The binder, an antibody Fv, covered a surface of short strands and flanking loops on a bacterial multi-ubiquitin domain-containing protein. The patch was formed mainly by the N-terminal part of the target sequence and a loop near its C-terminal end.

Target: MNDHKITILINQTPYHFEQDTLSPQNFRDAVHAPGEYEVWQILKSPDPEGQLPKDDLQVTSEVLIKSGQHYRVVPPGTFGGTDGV

Starting design: VH: DVQLQESGPGLVKPSQSLSLTCSVTGYLRYDPFFWNWIRQFPGNKLEWMGYIVVDYDTDYNPSLKNRVSITRDTSKNQFFLKLNSVTAEDTARYYCTRVEDDEAYWGQGTLVTVSA VL: DIVMTQSQKFMSTSVGDRVSITCKASQNLHKSLAWYQQKPGQSPKLLIYSIKNRFTGVPDRFTGSGSGTDFTLTINNMKSEDLADYFCQQSLQVPLTFGAGTKLELK

Computed backbone of the complex, before any changes:
Amino acid sequence: MNDHKITILINQTPYHFEQDTLSPQNFRDAVHAPGEYEVWQILKSPDPEGQLPKDDLQVTSEVLIKSGQHYRVVPPGTFGGTDGV
Amino acid sequence: DVQLQESGPGLVKPSQSLSLTCSVTGYLRYDPFFWNWIRQFPGNKLEWMGYIVVDYDTDYNPSLKNRVSITRDTSKNQFFLKLNSVTAEDTARYYCTRVEDDEAYWGQGTLVTVSA
Amino acid sequence: DIVMTQSQKFMSTSVGDRVSITCKASQNLHKSLAWYQQKPGQSPKLLIYSIKNRFTGVPDRFTGSGSGTDFTLTINNMKSEDLADYFCQQSLQVPLTFGAGTKLELK
């Protein structure tokens, strides 16, 4: 119990951290993803198929994390950000 | 749309184990989720007991870590609390919950009395 | 463990009043602070998350404020249905912890 403080979901898998901030590279490293992968926080989304809704936020700089948050680390262009959907 | 319901014996003898079931119904968004047990003592104090994520990733309140276990049965959409070696001080209303930043689902709670 | 302190156990109030309930954390929570309302015989219900964001359906007379370690729930124009217990809760790290609660009562 006492060896980590914060648990978040990255690509639907739990990850444990002692620190409360993560950079985009920290997320990629946790899932062993290449540097071009995008990091997204899943917010207020009832999407059972795992597609990002309009309210999700791309993580482009260091963020504060807390237990219970959901993130995705995906290849560039996985979501239609360039089309403005 | 998500509903949680606690069930189990309302009376448990000291030194025995308390076992509760949380049954989950309704729409599930992205999975997995953090499934918690929280209890409320006489006098209204709330204590988080722990959570389970997937079938094996758990965290427990350090005050309870040697007595508590949380497990899950994905085939029945249920998760469980076991609390060993209970005393009268474990008398409380036990809630199962799923809590996100902007969502909170709580069961109605079940009263468990520990008495000889 | 992060200790959450609600220094007032009871507060007497009247319909129409402005009521402020305080909560202090033993360390910086950043924004990971929620408020719950609990009426007799009911489970706790989320009012405010992330210090100041009202949960769906919560009237705008409920406002959250504060930062770091000091937080306040304010009820403007208090109504009789607002008589309840109010708990602050930190969600930054495990173990998740609650304040001891503040009960609003009529004068």

All structures and changes in binding described here were predicted by computation, and none was measured. Numbering is sequential along each chain. Binder residues are labelled heavy or light, and numbered residues without either label belong to the target.

The first candidate combined heavy valine 99 to glutamine with light proline 95 to arginine. Neither original residue had a persistent contact with the target. Predicted binding was much stronger, and both replacements were carried forward. Heavy Gln99 still made no lasting contact, and light Arg95 only grazed target Asp3. The binder shifted, however, bringing heavy Val54 and heavy Tyr56 against Pro14 and gaining a hydrogen bond to Gln12 while losing bonds to His70 and Lys66. The gain may have come from this repositioning, but could not be assigned to either replacement.

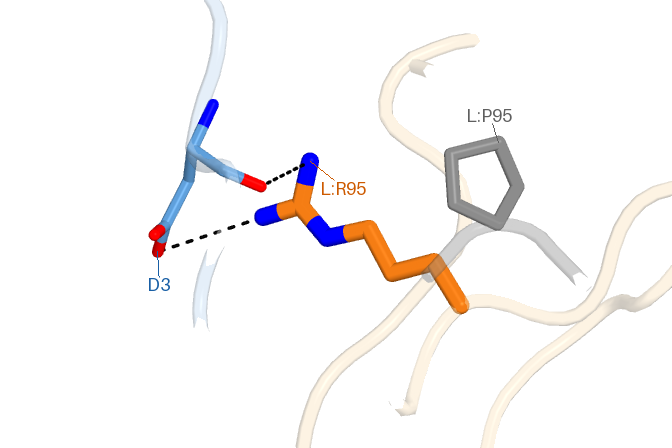
Light proline 95 to arginine near target Asp3, with the old side chain gray, the new one orange and the target blue. Here and below, any dashes link polar atoms that lie close in one sampled model; the description keeps to bonds found in a majority of the models.

Heavy aspartate 57 to tyrosine replaced a CDR-H2 residue that lay against target Pro14 and hydrogen-bonded to His16. The calculation strongly disfavored it, and it was dropped. The complex could not be modelled reliably, so the new contacts were unknown. A bulky ring may have been a poor substitute for the small polar partner of His16.

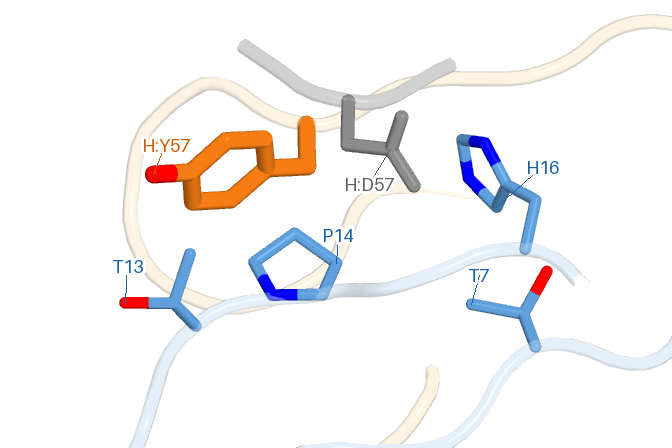
Heavy aspartate 57 to tyrosine, laid onto the earlier design's pose, with target Thr7, Pro14 and His16.

In CDR-L3, light valine 94 to aspartate changed a residue that rested on target Thr7 and made a backbone hydrogen bond to Ser67. This candidate was a better predicted binder and became the best design so far. The aspartate hydrogen-bonded to Ser67 and to both the side chain and backbone of Thr7, packed against Ile6 and Thr7, and paired its backbone with that of Lys5. Its carboxylate probably satisfied polar groups that valine could not, outweighing contacts lost elsewhere with Gln12, Pro14 and Asp20.

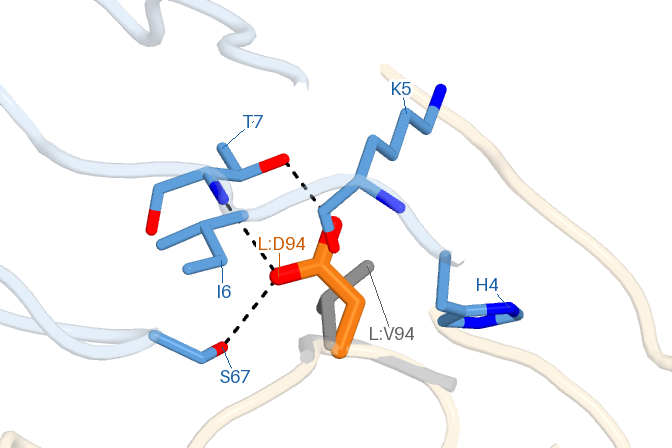
Light valine 94 to aspartate, with target Lys5, Ile6, Thr7 and Ser67.

Heavy aspartate 57 to phenylalanine returned to the residue touching target Pro14 and His16. The predicted effect was negative, and the aspartate stayed. The ring lay against Thr7, Pro14 and His16 but could not hydrogen-bond to the histidine. Together with the tyrosine result, this suggested that aromatic packing did not compensate for the aspartate's polar contact.

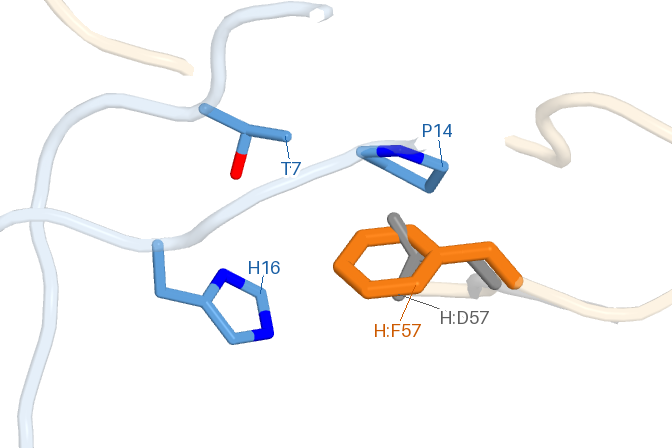
Heavy aspartate 57 to phenylalanine, with target Thr7, Pro14 and His16.

Heavy proline 32 to glycine removed a CDR-H1 ring that sat against target Leu9 and Gln12. Predicted binding was essentially unchanged, and proline was retained. The glycine made a backbone hydrogen bond to His70, which may have offset the lost packing.

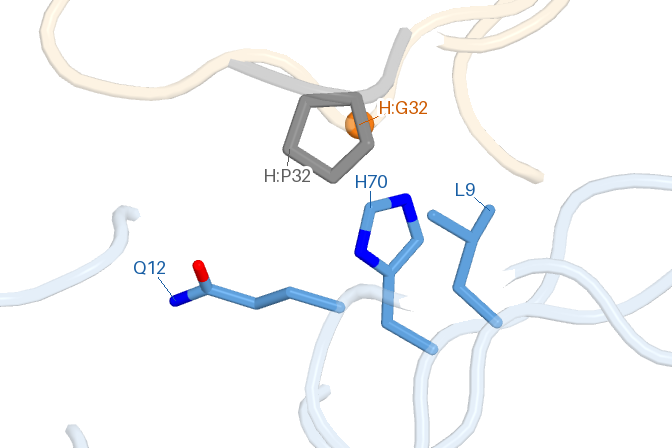
Heavy proline 32 to glycine, with target Leu9, Gln12 and His70.

The next candidate paired heavy phenylalanine 34 to glutamate with light glutamine 93 to aspartate. The phenylalanine had covered target Thr7 and Gly68, while the glutamine had brushed Lys5, Ile6 and Ser67. It was a far poorer predicted binder and was discarded. Heavy Glu34 scarcely reached Gly68, and light Asp93 lay against His4. Heavy Pro32 left Leu9, while heavy Arg29 engaged target Leu43, Lys44 and Asp56. Exchanging an interface ring for a charge was a plausible cost, although the replacements were not tested separately.

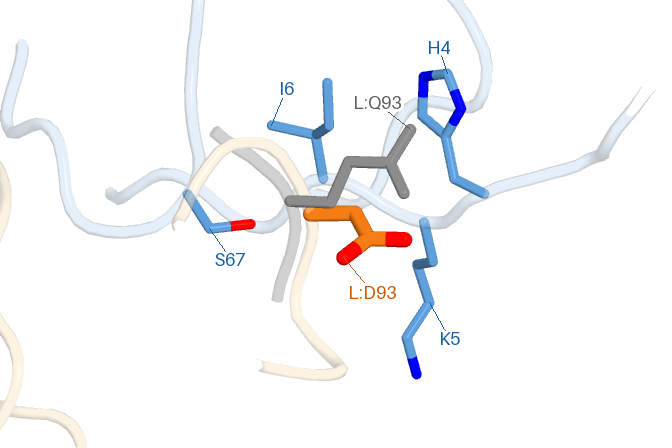
Light glutamine 93 to aspartate, with target His4, Lys5, Ile6 and Ser67.

Heavy tyrosine 30 to tryptophan enlarged a CDR-H1 residue that had no consistent target contact at this stage. The calculation favored neither version, so tyrosine remained. Tryptophan also found no stable partner, which probably explained the neutral result.

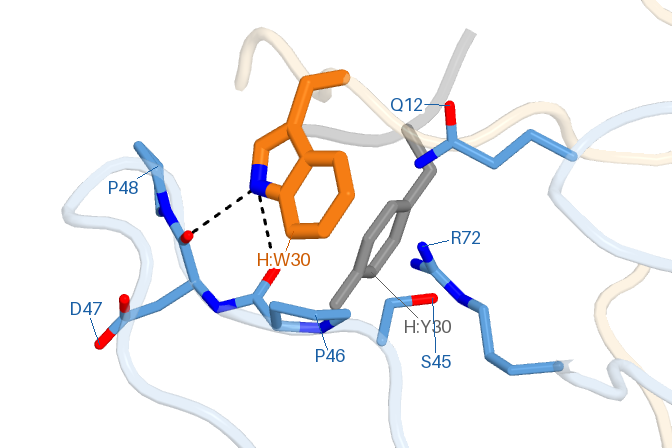
Heavy tyrosine 30 to tryptophan, with target Gln12, Pro46, Pro48 and Arg72.

Light glutamine 93 to tyrosine altered the CDR-L3 residue that only skimmed target Lys5, Ile6 and Ser67. It was predicted to strengthen binding and was carried forward. The tyrosine packed against Asp3, His4 and Ile6. Heavy Tyr51 gained a hydrogen bond to Lys5, and light Asp1 gained a backbone hydrogen bond to target Asp3, although this brought like charges close. The broad ring probably covered the target's N-terminal segment more fully than glutamine had.

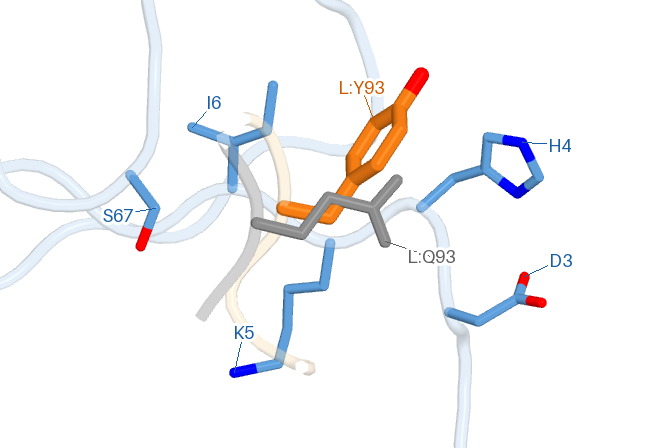
Light glutamine 93 to tyrosine, with target Asp3, His4 and Ile6.

Heavy tyrosine 30 to serine was then combined with heavy proline 32 to tyrosine. In the best design so far, heavy Tyr30 touched target Gln12 and Pro46, and heavy Pro32 touched Leu9. Predicted binding was weaker, and neither replacement was kept. The serine made no lasting contact, the new tyrosine still met Leu9, and light Tyr93 lost its contact with Asp3. This candidate alone could not show which replacement was responsible.

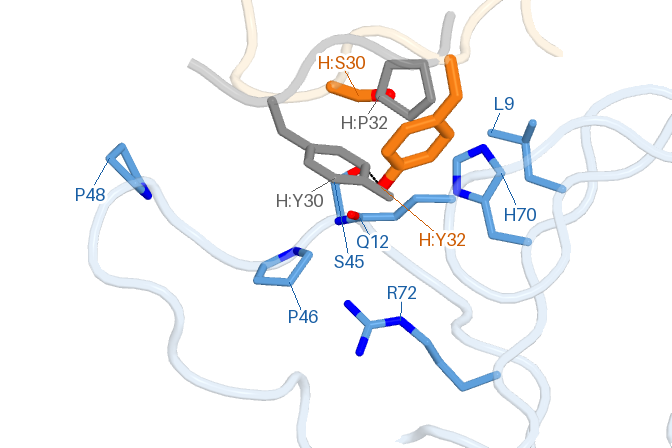
Heavy proline 32 to tyrosine and heavy tyrosine 30 to serine, with target Leu9, Gln12 and Pro46.

Light leucine 33 to valine shortened a CDR-L1 residue with no regular target contact. The predicted effect was neutral, and leucine was kept. Valine likewise stayed clear of the target, and a hydrogen bond from light Ser91 to Lys66 disappeared without evident cost.

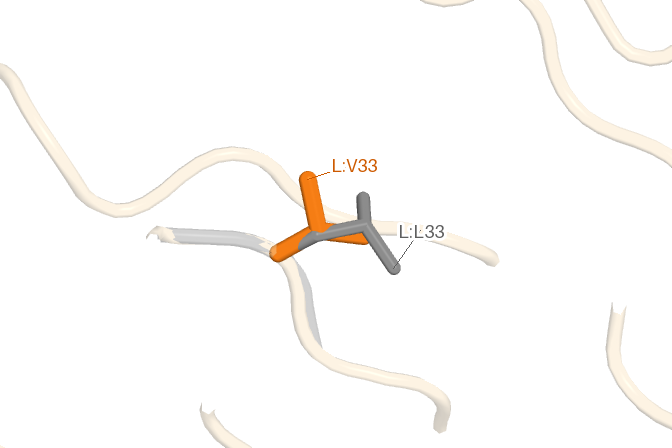
Light leucine 33 to valine, with no target residue close enough to be drawn.

Heavy aspartate 101 to alanine changed a CDR-H3 residue that formed a salt bridge with target Lys66, made backbone hydrogen bonds to Lys66 and Gly68, and touched Gln69. Predicted binding stayed about the same, and the replacement was not adopted. Alanine lost the salt bridge but kept the backbone bond to Lys66 and lay against Gly68 and Gln69. The charge pair may have contributed little, as is common when water competes for both partners.

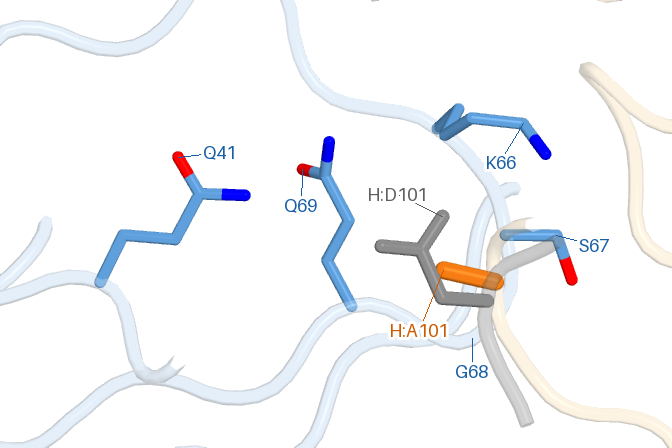
Heavy aspartate 101 to alanine, with target Lys66, Gly68 and Gln69.

Light tyrosine 93 to lysine put a positive charge in place of the ring on target Asp3, His4 and Ile6. The calculation disfavored it, and tyrosine stayed. Lysine still touched His4 and Ile6 and hydrogen-bonded to the His4 backbone, but formed no salt bridge with Asp3. Heavy-chain contacts with Met1 and Gln69 were also lost. A flexible side chain probably fitted this surface less well than a flat ring.

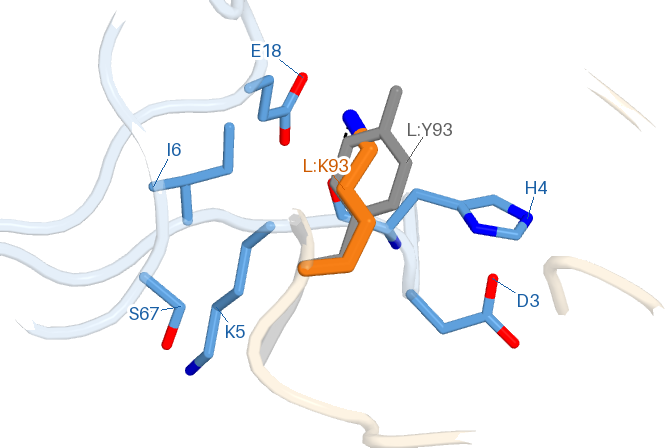
Light tyrosine 93 to lysine, with target Asp3, His4 and Ile6.

Heavy tyrosine 30 to threonine reduced the side chain lying on target Gln12 and Pro46. The candidate was a comparable predicted binder and was not taken forward. Threonine held neither contact, and heavy Asp101 moved off Gln69, suggesting that these interactions added little.

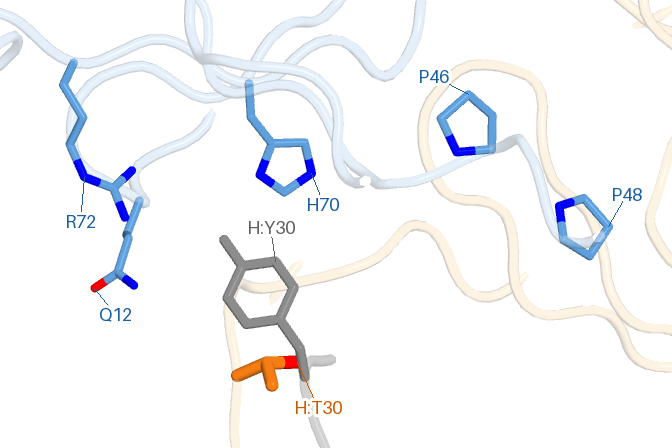
Heavy tyrosine 30 to threonine, with target Gln12, Pro46 and Pro48.

Heavy tyrosine 56 to glycine removed a CDR-H2 ring that rested on target Pro14. It was predicted to weaken binding greatly and was rejected. Glycine made no sustained contact, and the binder shifted. Heavy Asp57 left Pro14, heavy Phe34 left Gly68, and heavy Tyr51 lost its hydrogen bond to Thr7, while other residues picked up Pro14, Lys44 and Asn2. Aromatic rings stack well on proline, so the tyrosine may have anchored the pose, although glycine's flexibility could also have unsettled the loop.

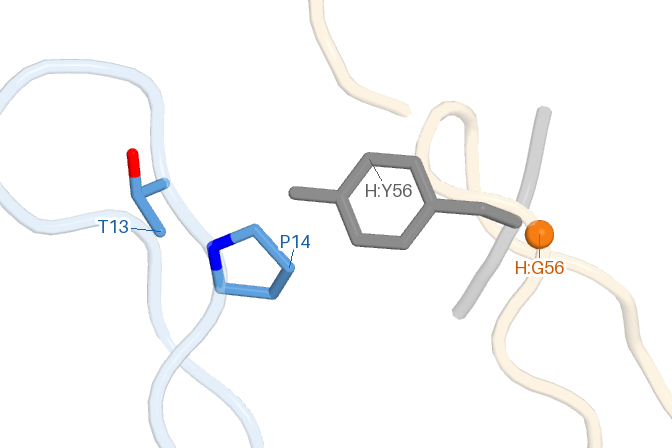
Heavy tyrosine 56 to glycine, with target Thr13 and Pro14.

Heavy tyrosine 30 to serine was next tested alone, again replacing the ring on target Gln12 and Pro46. No appreciable change in binding was predicted, and tyrosine was retained. Serine did not engage the target, and light Ser91 lost a hydrogen bond to Lys66. The earlier paired loss therefore pointed to tyrosine at heavy position 32, alone or in combination, perhaps because it was too bulky beside Leu9.

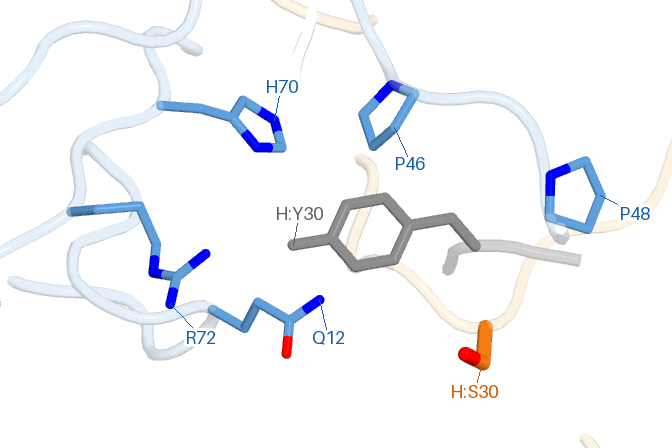
Heavy tyrosine 30 to serine, with target Gln12, Pro46 and Pro48.

Another candidate joined heavy valine 54 to methionine with light aspartate 94 to alanine. The valine had only grazed target Pro14. The aspartate had contacted Lys5, Ile6, Thr7 and Ser67, by now including a salt bridge to Lys5. The predicted effect was negative, and both were set aside. Methionine brushed Gln12 and Pro14, while alanine was left with backbone hydrogen bonds to Lys5 and Ser67. Heavy Tyr51 and heavy Asp59 also released Lys5. Loss of the carboxylate was the likelier cause, although this pairing did not isolate it.

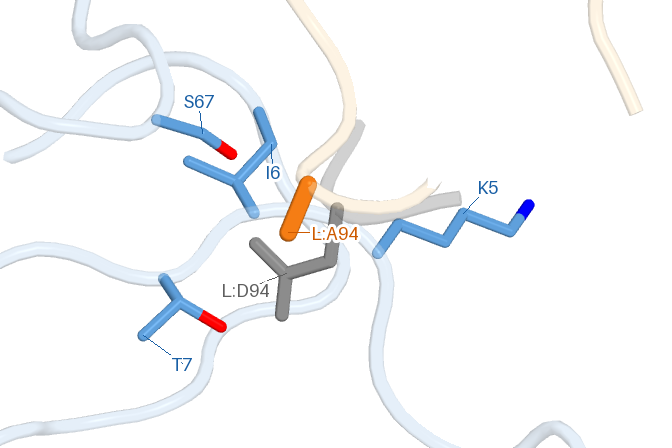
Light aspartate 94 to alanine, with target Lys5, Ile6, Thr7 and Ser67.

Light tyrosine 93 to glutamate introduced a negative charge where the ring met target Asp3, His4 and Ile6. This was a poorer predicted binder and was not kept. Glutamate made only glancing contact with Lys5, Ile6 and Ser67, and heavy-chain contacts with Met1, Lys5 and Gln69 were lost. Since neither charge matched tyrosine here, the missing ring was the simplest explanation.

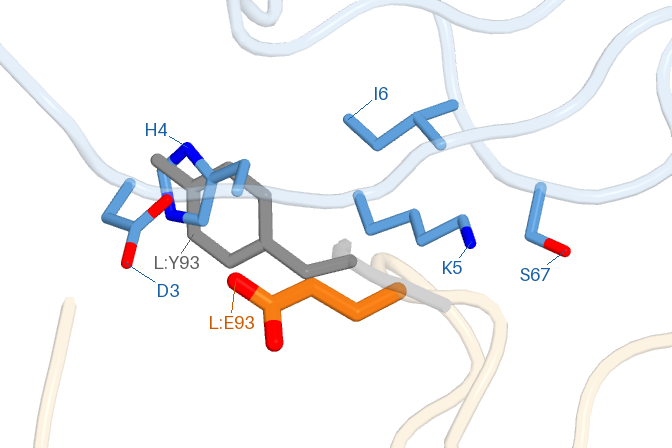
Light tyrosine 93 to glutamate, with target Asp3, His4, Lys5 and Ile6.

The best design overall carried heavy Gln99, light Tyr93, light Asp94 and light Arg95. It was a far better predicted binder than the starting design, and its interface was modelled with confidence.

Final design: VH: DVQLQESGPGLVKPSQSLSLTCSVTGYLRYDPFFWNWIRQFPGNKLEWMGYIVVDYDTDYNPSLKNRVSITRDTSKNQFFLKLNSVTAEDTARYYCTRQEDDEAYWGQGTLVTVSA VL: DIVMTQSQKFMSTSVGDRVSITCKASQNLHKSLAWYQQKPGQSPKLLIYSIKNRFTGVPDRFTGSGSGTDFTLTINNMKSEDLADYFCQQSLYDRLTFGAGTKLELK

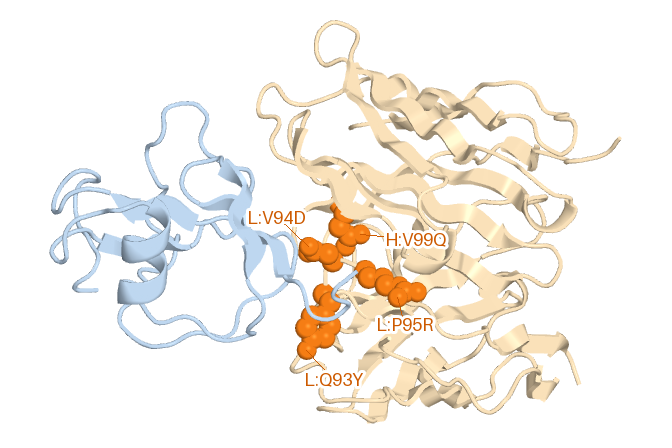
The final complex, with the target pale blue, the binder pale orange and the side chains that differ from the start as orange spheres.

Overall, the predictions favored a CDR-L3 fitted to the target's N-terminal segment, with tyrosine at light position 93 over Asp3, His4 and Ile6, and aspartate at light position 94 bonding to Lys5, Thr7 and Ser67. In CDR-H2, they favored a ring at heavy position 56 against Pro14 and a small hydrogen-bonding aspartate at heavy position 57 beside His16. Heavy Gln99 and light Arg95 were favored as a pair, and the support for heavy Phe34 over Thr7 and Gly68 also came only from a paired change. Heavy positions 30 and 101 and light position 33 tolerated the single replacements tried. The calculations argued against a charge in place of light Tyr93, aromatic rings at heavy position 57 and glycine at heavy position 56. They also disfavored a nonpolar side chain at light position 94 and, less certainly, an acid at heavy position 34 or added bulk at heavy position 32.